# Substitutions in a nanobody directed at a bacterial nucleotidyl transferase domain

A histidine on one helix marked the site examined here, on a bacterial polymerase nucleotidyl transferase domain-containing protein. The binder was a nanobody (VHH). All structures and binding changes were computational predictions, not measurements.

Target sequence: MSSVLQRRKAQQAELIALGRQFAERAKAALGAVTVWVYGSVARGDFNVWSDVDVLLVAARLPEDPLERFRLLIHLAPPGVEPKGYTEAEFRRFLQQRKAQVLAMLRPRILLVDDLHLEAQLSKAMDARP

Starting nanobody sequence: EVQLQESGGGLVQAGGSLRLSCAASGRTSSTWIMGWFRQAPGKEREFVAEILWSIGSTYYADSVKGRFTISRDNAKNTVYLQMNSLKPEDTAVYYCAAKSIFSSSYQYWGQGTQVTVSS

Co-folded model of the target and the binder:
């Protein structure tokens, strides 16, 4: 009963720790970043096979999609699935209220917020449905 | 301005090993990616391996996975390519290269070092 709940919390914490490892590596490589966990780990409906979905926002990223992907893969420990936007791209998504981005981050777990984006995102979430 | 100097090339029997070195001088940064490329006679230059300097993360071409290892020595500003289980098709001029993590392409190149694998 409480041991089942404790095991689920421990499993989620292990998956979140992979996301934190990604965030630490991203900070070391890119400087100021904002990182969230989303997807099944954030929802709590993960299984032992689930990847940890992370969203990275950084001031700068390669403009070329293949080079951006390669950089994100450099930063991702095994089991982490990264997506990355520049700060300019992400602020534009919030301004445009891009439904896919907002839906993807509901729910979310904040890991680091050097760019101070959480408050803006939370405000955009509260203004809609 | 970065300058790159390769060394360690040579002639080796198939199945053997070589270790290439690339010393970097000039302005270097924790936001560098350094890598190895190779060019066989009559072929285009191809990617071999790269390392993200700040965290030591590596990425390899499929043709060398499990046989080649890229590594770095921070104190010497040097990148290594350990080449094991060498095959004749690994014969090429090997080039060290460097770029910013934000760049689309490698900006700095060494002069190359010849690796010849005999059967």
């Amino acid at each position: 009963m409480s041991s089942v709940l404790q095991r689920r919390k421990a499993q989620q914490a292990e998956l979140i720790a992979l996301g934190r490892q990604f965030a630490e590596r991203a900070k070391a490589a890119l400087g100021a970043v904002t990182v969230w966990v989303y997807g099944s780990v954030a929802r709590g409906d993960f299984n032992v096979w689930s990847d940890v979905d992370v969203l990275l926002v950084a001031a700068r990223l390669p403009e070329d999609p293949l080079e951006r992907f390669r950089l994100l893969i450099h930063l991702a420990p095994p089991g982490v699935e990264p997506k990355g936007y520049t700060e300019a791209e992400f602020r534009r998504f919030l301004q445009q209220r891009k439904a896919q981005v907002l839906a993807m981050l509901r729910p979310r777990i904040l890991l680091v917020d050097d760019l101070h984006l959480e408050a803006q995102l939370s405000k955009a979430m509260d203004a809609r449905p | 301005e970065v300058q790159l100097q390769e060394s360690g090339g040579g002639l080796v029997q198939a199945g053997g090993s070589l270790r290439l070195s690339c010393a970097a001088s000039g302005r270097t940064s924790s936001t560098w990616i350094m890598g190895w490329f190779r060019q066989a006679p009559g072929k285009e230059r191809e990617f071999v391996a790269e390392i993200l300097w700040s965290i030591g993360s590596t990425y390899y071409a499929d043709s060398v996975k499990g046989r080649f290892t890229i590594s770095r020595d921070n104190a010497k500003n040097t990148v290594y390519l350990q080449m094991n289980s060498l095959k004749p098709e690994d014969t090429a001029v090997y080039y060290c290269a460097a770029k910013s993590i934000f760049s689309s392409s490698y900006q700095y190149w060494g002069q190359g070092t010849q690796v010849t694998v005999s059967s």

Numbering was sequential along each chain and followed no antibody scheme. The histidine, target H74, shared a helical surface with E67, R70, L71 and L75, near helical R25, A28 and A29 and loop residues L30, R60, L61 and P62.

Initially, binder E50, L52 and S57 in CDR2 surrounded H74, and E50 also formed a salt bridge with R70. Binder I55 rested against R25 and L75, and Y59 against R70. In CDR3, K99 paired with target E67, while F102 lay on L30, R60 and L61. Each trial placed substitutions in the best design so far, termed the template.

## Trial 1: L52F and S57T

The L52F/S57T variant, scored against the target, showed a large loss in predicted affinity. In CDR2, L52 had packed against target H74 and S57 had hydrogen-bonded to it. The variant could not be placed reliably. A phenyl ring and an added methyl group may have crowded the histidine, but the starting design remained the template without either effect being isolated.

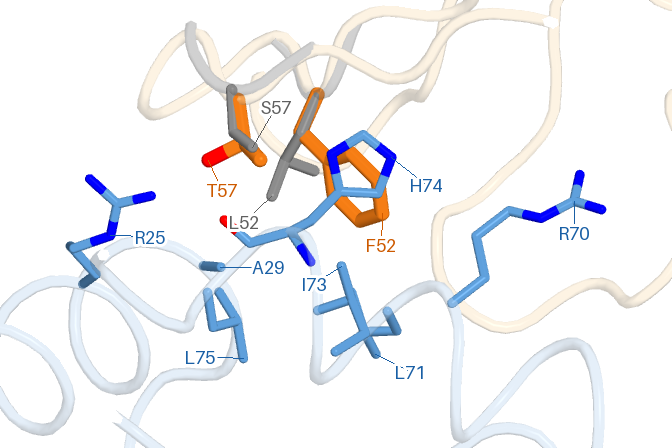
L52F and S57T laid onto the template's pose near target R70, L71, H74 and L75, with old side chains gray, new ones orange and target residues blue. The close-ups each come from a single predicted structure, whose polar contacts are dashed; the text goes by what most predictions agree on, which may be fewer bonds.

## Trial 2: I33Y and S54T

I33Y with S54T was a predicted gain for binding. In CDR1, I33 had made no consistent contact, whereas Y33 reached target R70 and H74 and hydrogen-bonded to the L71 backbone. In CDR2, T54 packed against A28 and A29, which serine had only grazed. Both larger side chains plausibly filled vacant space. Binder F102 exchanged target L30 for P62, and Y59 left R70. This variant became the template.

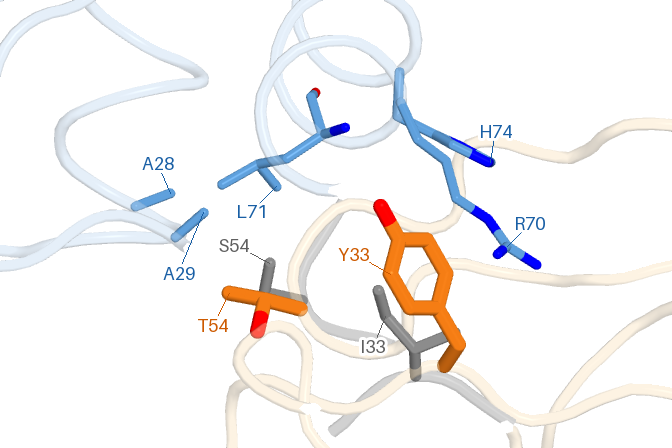
I33Y and S54T with target A28, A29, R70, L71 and H74.

## Trial 3: Y33S and E50Q

Predicted affinity for the Y33S/E50Q variant fell steeply, and no dependable binding geometry emerged. Serine removed the ring that had covered target R70 and H74, while glutamine removed the charge behind the R70 salt bridge. Either loss could have undermined the site, and the pair was discarded.

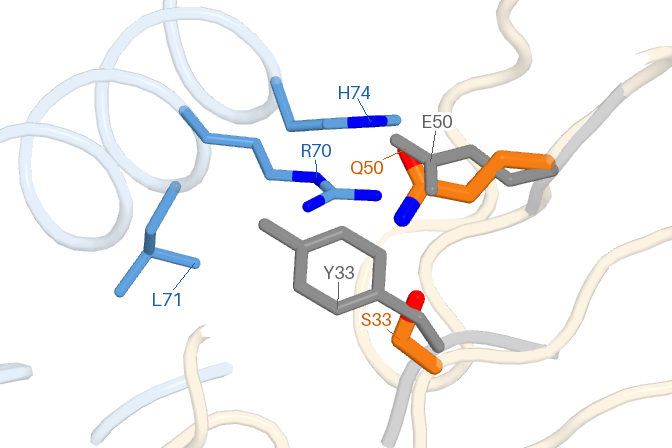
Y33S and E50Q laid onto the template's pose beside target R70, L71 and H74.

## Trial 4: I101L, F102E and S103D

Swapped into the template, I101L, F102E and S103D severely impaired modelled binding. In CDR3, I101 had packed on target L71, F102 had covered R60, L61 and P62, and S103 had skirted E67. The variant's position was uncertain. Carboxylates probably suited neither the largely nonpolar loop patch nor the vicinity of acidic E67. The template was kept.

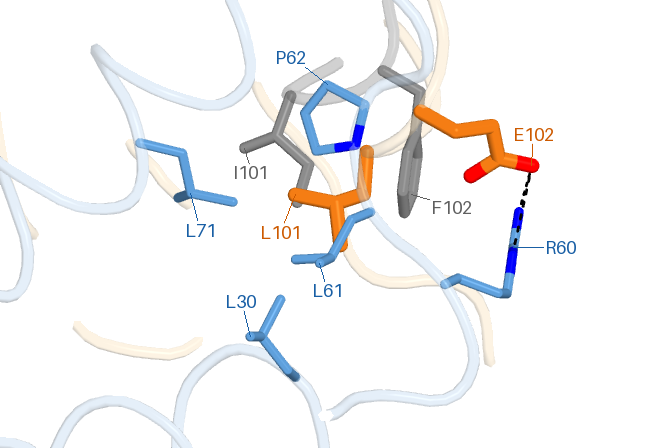
I101L and F102E with target L30, R60, L61, P62 and L71.

## Trial 5: T31S and Y106K

In the T31S/Y106K variant, predicted recognition of the target was poorer than in the template. S31 in CDR1 preserved threonine's hydrogen bond to the target A29 backbone. K106 in CDR3 lost tyrosine's marginal contact with R70, and its positive charge may have been unwelcome near that arginine. Binder F102 also shifted from P62 to L30. Neither substitution was retained.

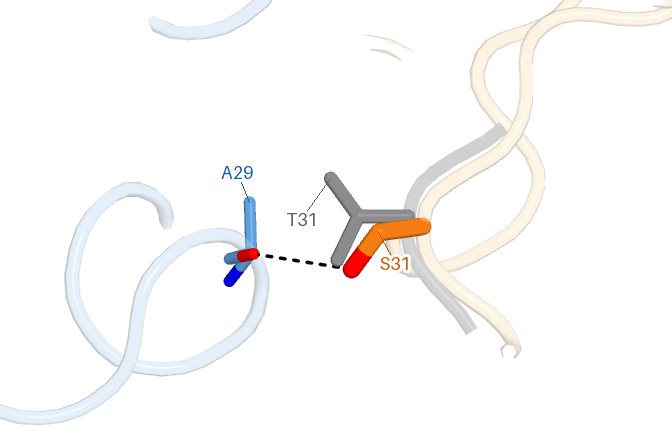
T31S beside target A29.

## Trial 6: K99R and S104N

The K99R/S104N variant showed a loss in computed affinity. Like lysine, R99 formed a salt bridge with target E67 while lying close to the like-charged R70. N104, also in CDR3, brushed D64 as well as the E67 that serine had skirted. These similar contacts did not explain the loss, and the template was unchanged.

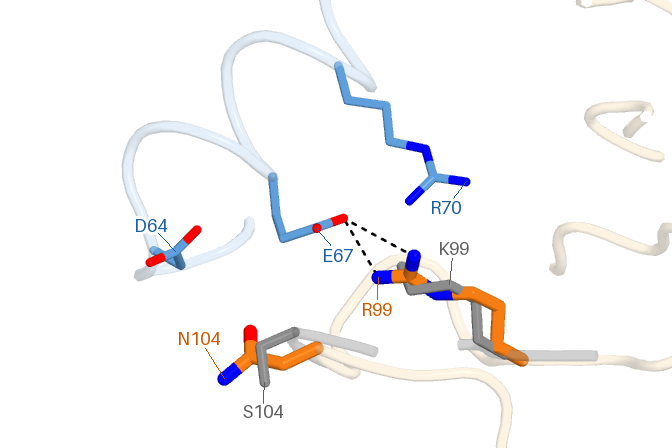
K99R and S104N with target D64, E67 and R70.

## Trial 7: Y33F and Y106F

Y33F with Y106F was roughly binding-neutral in the prediction. F33 gave up the hydrogen bond to target L71 and the R70 contact, but packed against L71 and H74. Binder L52 also reached L71, and residue 106 stayed at the fringe of R70. New nonpolar packing may have offset the losses, suggesting that the ring at 33 mattered more than its hydroxyl. The template kept both tyrosines.

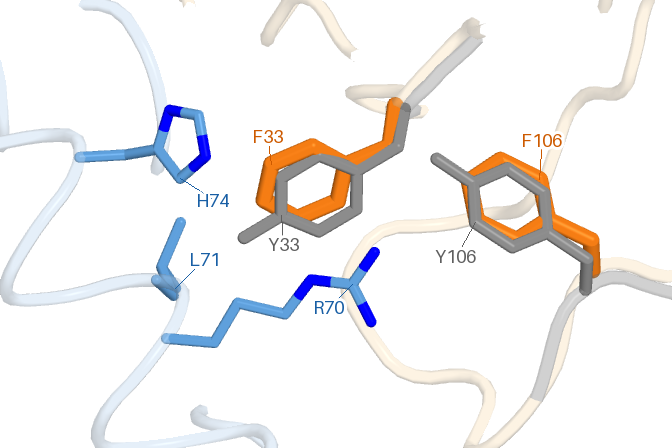
Y33F and Y106F with target R70, L71 and H74.

## Trial 8: T31D and L52I

Predicted affinity for the T31D/L52I variant went down. D31 touched target A29 but lacked threonine's backbone hydrogen bond, consistent with a carboxylate being unable to donate one. I52 still packed against H74. Elsewhere, binder Y33 lost R70 and F102 moved from P62 to L30, suggesting a wider shift in fit. The pair was not carried forward.

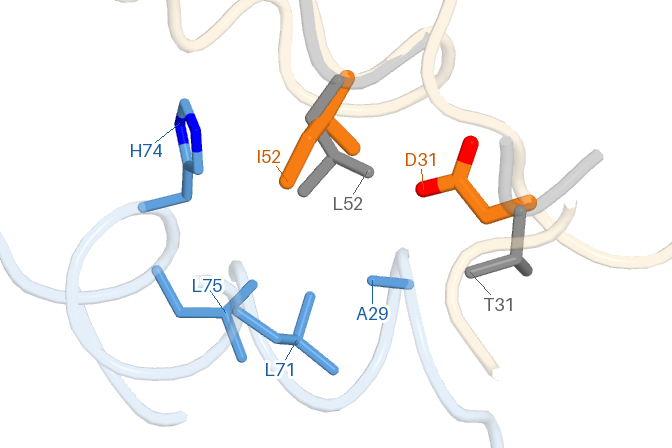
T31D and L52I with target A29, L71, H74 and L75.

## Trial 9: L52I, S57M and Y106P

Introduced together, L52I, S57M and Y106P greatly impaired predicted binding, leaving no credible placement on the target. Methionine lacked the hydroxyl with which S57 could hydrogen-bond to target H74, and proline may have distorted CDR3. I52 had been compatible with a defined pose in trial 8, so it was probably not the sole cause. The template stood.

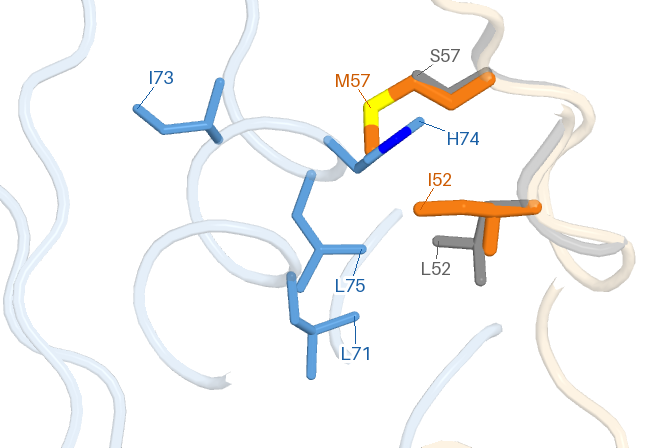
L52I and S57M laid onto the template's pose near target L71, I73, H74 and L75.

## Trial 10: T54A and Y106F

In the T54A/Y106F variant, modelled recognition improved over the template. A54 kept the contact with target A29 but gave up A28, and F106 remained peripheral to R70. Y106F had also appeared in the neutral trial 7, hinting that a smaller residue at 54 sat better against the helix, although the contacts did not explain the gain. Both substitutions entered the template.

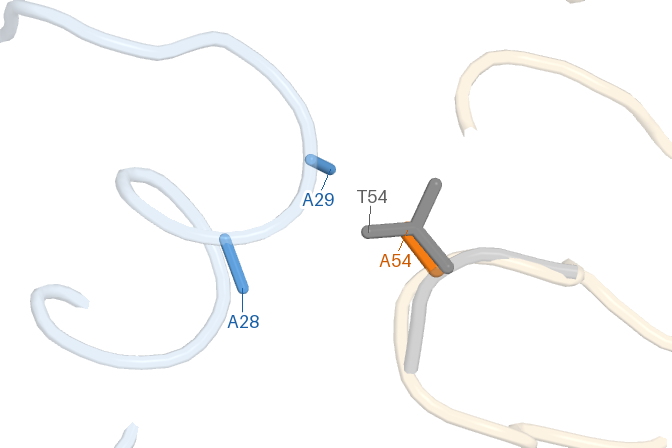
T54A beside target A28 and A29.

## Trial 11: T31Q, Y59D and F106W

The T31Q/Y59D/F106W variant showed a gain in predicted affinity. T31 had only grazed target A29 in this template, whereas Q31 hydrogen-bonded to its backbone, perhaps helped by a longer reach. D59 and W106, like their predecessors, made only glancing contact with H74 and R70, respectively. Binder L52 gained packing against L71. No single substitution could be credited, and all three were carried forward.

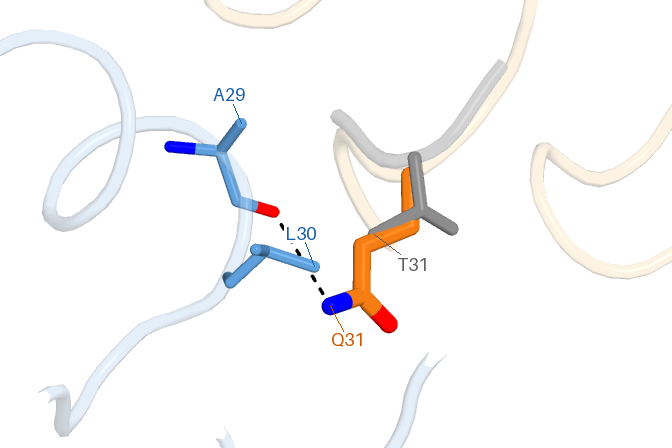
T31Q with target A29 and L30.

## Trial 12: F102M and S104W

F102M with S104W was a large predicted loss for binding, with no well-defined complex. Flexible methionine may have replaced the flat ring poorly on target R60, L61 and P62. Tryptophan could also have been too bulky where serine had skirted E67. The template was retained.

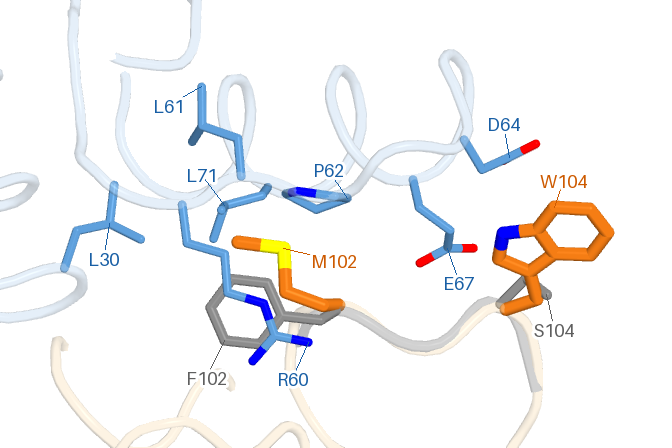
F102M and S104W laid onto the template's pose near target R60, L61, P62, D64 and E67.

## Trial 13: Q31I, I55V and I101L

Computed affinity for the Q31I/I55V/I101L variant dropped sharply, and its orientation was unresolved. Isoleucine offered no side-chain donor for the target A29 backbone, valine shortened the group resting on R25 and L75, and leucine changed the branching against L71. Their separate effects were unknown, and none was kept.

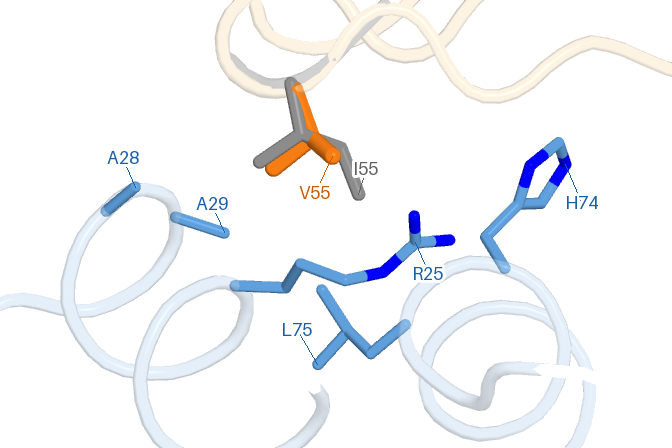
I55V laid onto the template's pose near target R25, A28, A29, H74 and L75.

## Trial 14: D59N and F102S

Placed in the template, D59N and F102S strongly impaired predicted binding, and the variant could not be positioned with confidence. D59 had made little contact with target H74, whereas F102 had covered R60, L61 and P62. Replacing that ring with a small polar group was the likelier cause, though it was not tested alone. The pair was discarded.

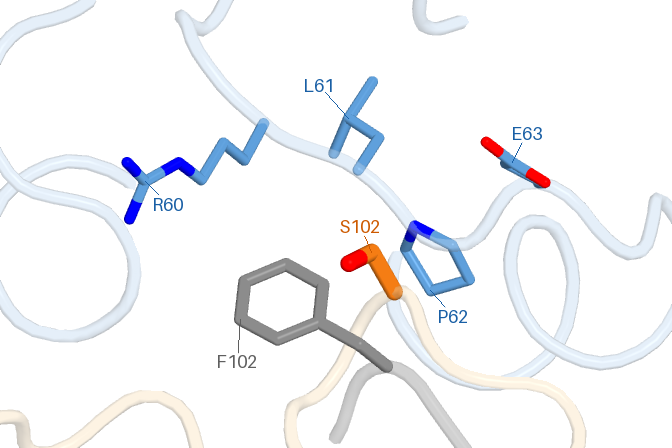
F102S with target R60, L61, P62 and E63.

## Trial 15: S57Q and S104Y

In the S57Q/S104Y variant, predicted recognition was poorer than in the template. Q57 still touched target H74 but hydrogen-bonded to R25 instead, and Y104 packed against D64. Meanwhile, binder Y33 lost R70, E50 lost its packing on H74, and F102 traded P62 for L30. The larger residues apparently gained outlying contacts at the expense of central ones, and were not adopted.

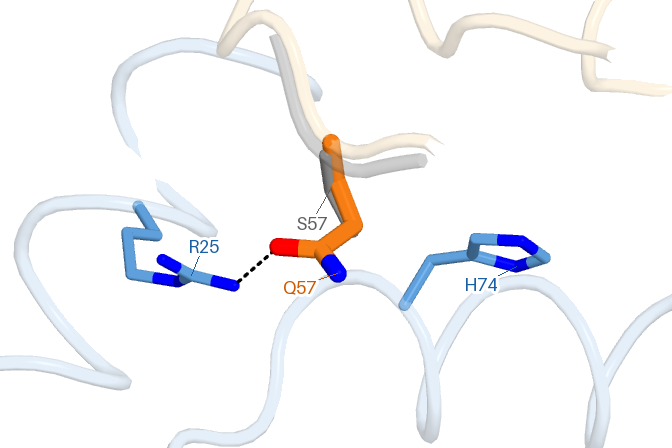
S57Q with target R25 and H74.

## Trial 16: Y33F and F102Y

The Y33F/F102Y variant showed a loss in modelled affinity. F33 again exchanged target R70 for L71 while keeping H74. Y102 kept R60 and L61 but lost P62. Because Y33F had been part of a neutral pair earlier, the added hydroxyl at 102 was the more plausible cause. The template was unchanged.

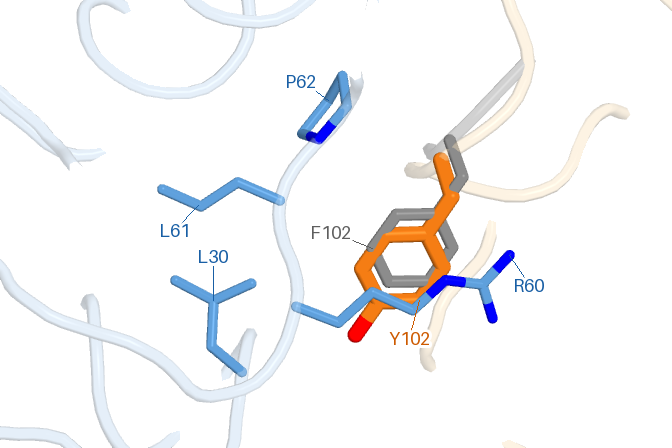
F102Y with target L30, R60, L61 and P62.

## T31Q, I33Y, S54A, Y59D and Y106W combined

The best design was the trial 11 variant, which carried these substitutions relative to the start. Its predicted binding was far better, and its interface was modelled with confidence.

Final nanobody sequence: EVQLQESGGGLVQAGGSLRLSCAASGRTSSQWYMGWFRQAPGKEREFVAEILWAIGSTDYADSVKGRFTISRDNAKNTVYLQMNSLKPEDTAVYYCAAKSIFSSSWQYWGQGTQVTVSS

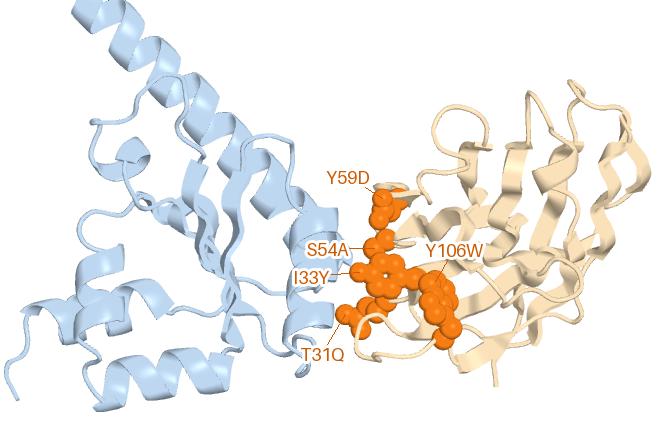
The final complex, with the target pale blue, the binder pale orange and side chains differing from the start shown as orange spheres.

## What the target wants from a binder

The predictions favored close enclosure of target H74 and R70: an aromatic ring at binder 33, glutamate at 50 for the salt bridge, leucine at 52, and a small hydrogen-bonding serine at 57. Toward target A29, they favored a hydrogen-bond donor at 31 and a compact residue at 54. The best design also kept I55 against R25 and L75, I101 against L71, and K99 paired with E67.

On the target loop, the predictions favored phenylalanine at 102, reaching R60, L61 and P62. Every variant that replaced it fared worse, as did those in which it slipped from P62 to L30. Positions 59 and 106 made little direct contact, although 106 stayed aromatic in every template.

The changes to avoid were those accompanying predicted losses: added bulk at 57 or 104, removal of the ring at 33 or the charge at 50, acidic residues at 102 and 103, and lysine or proline at 106. Because substitutions were always tried in combination, these individual preferences remained inferences.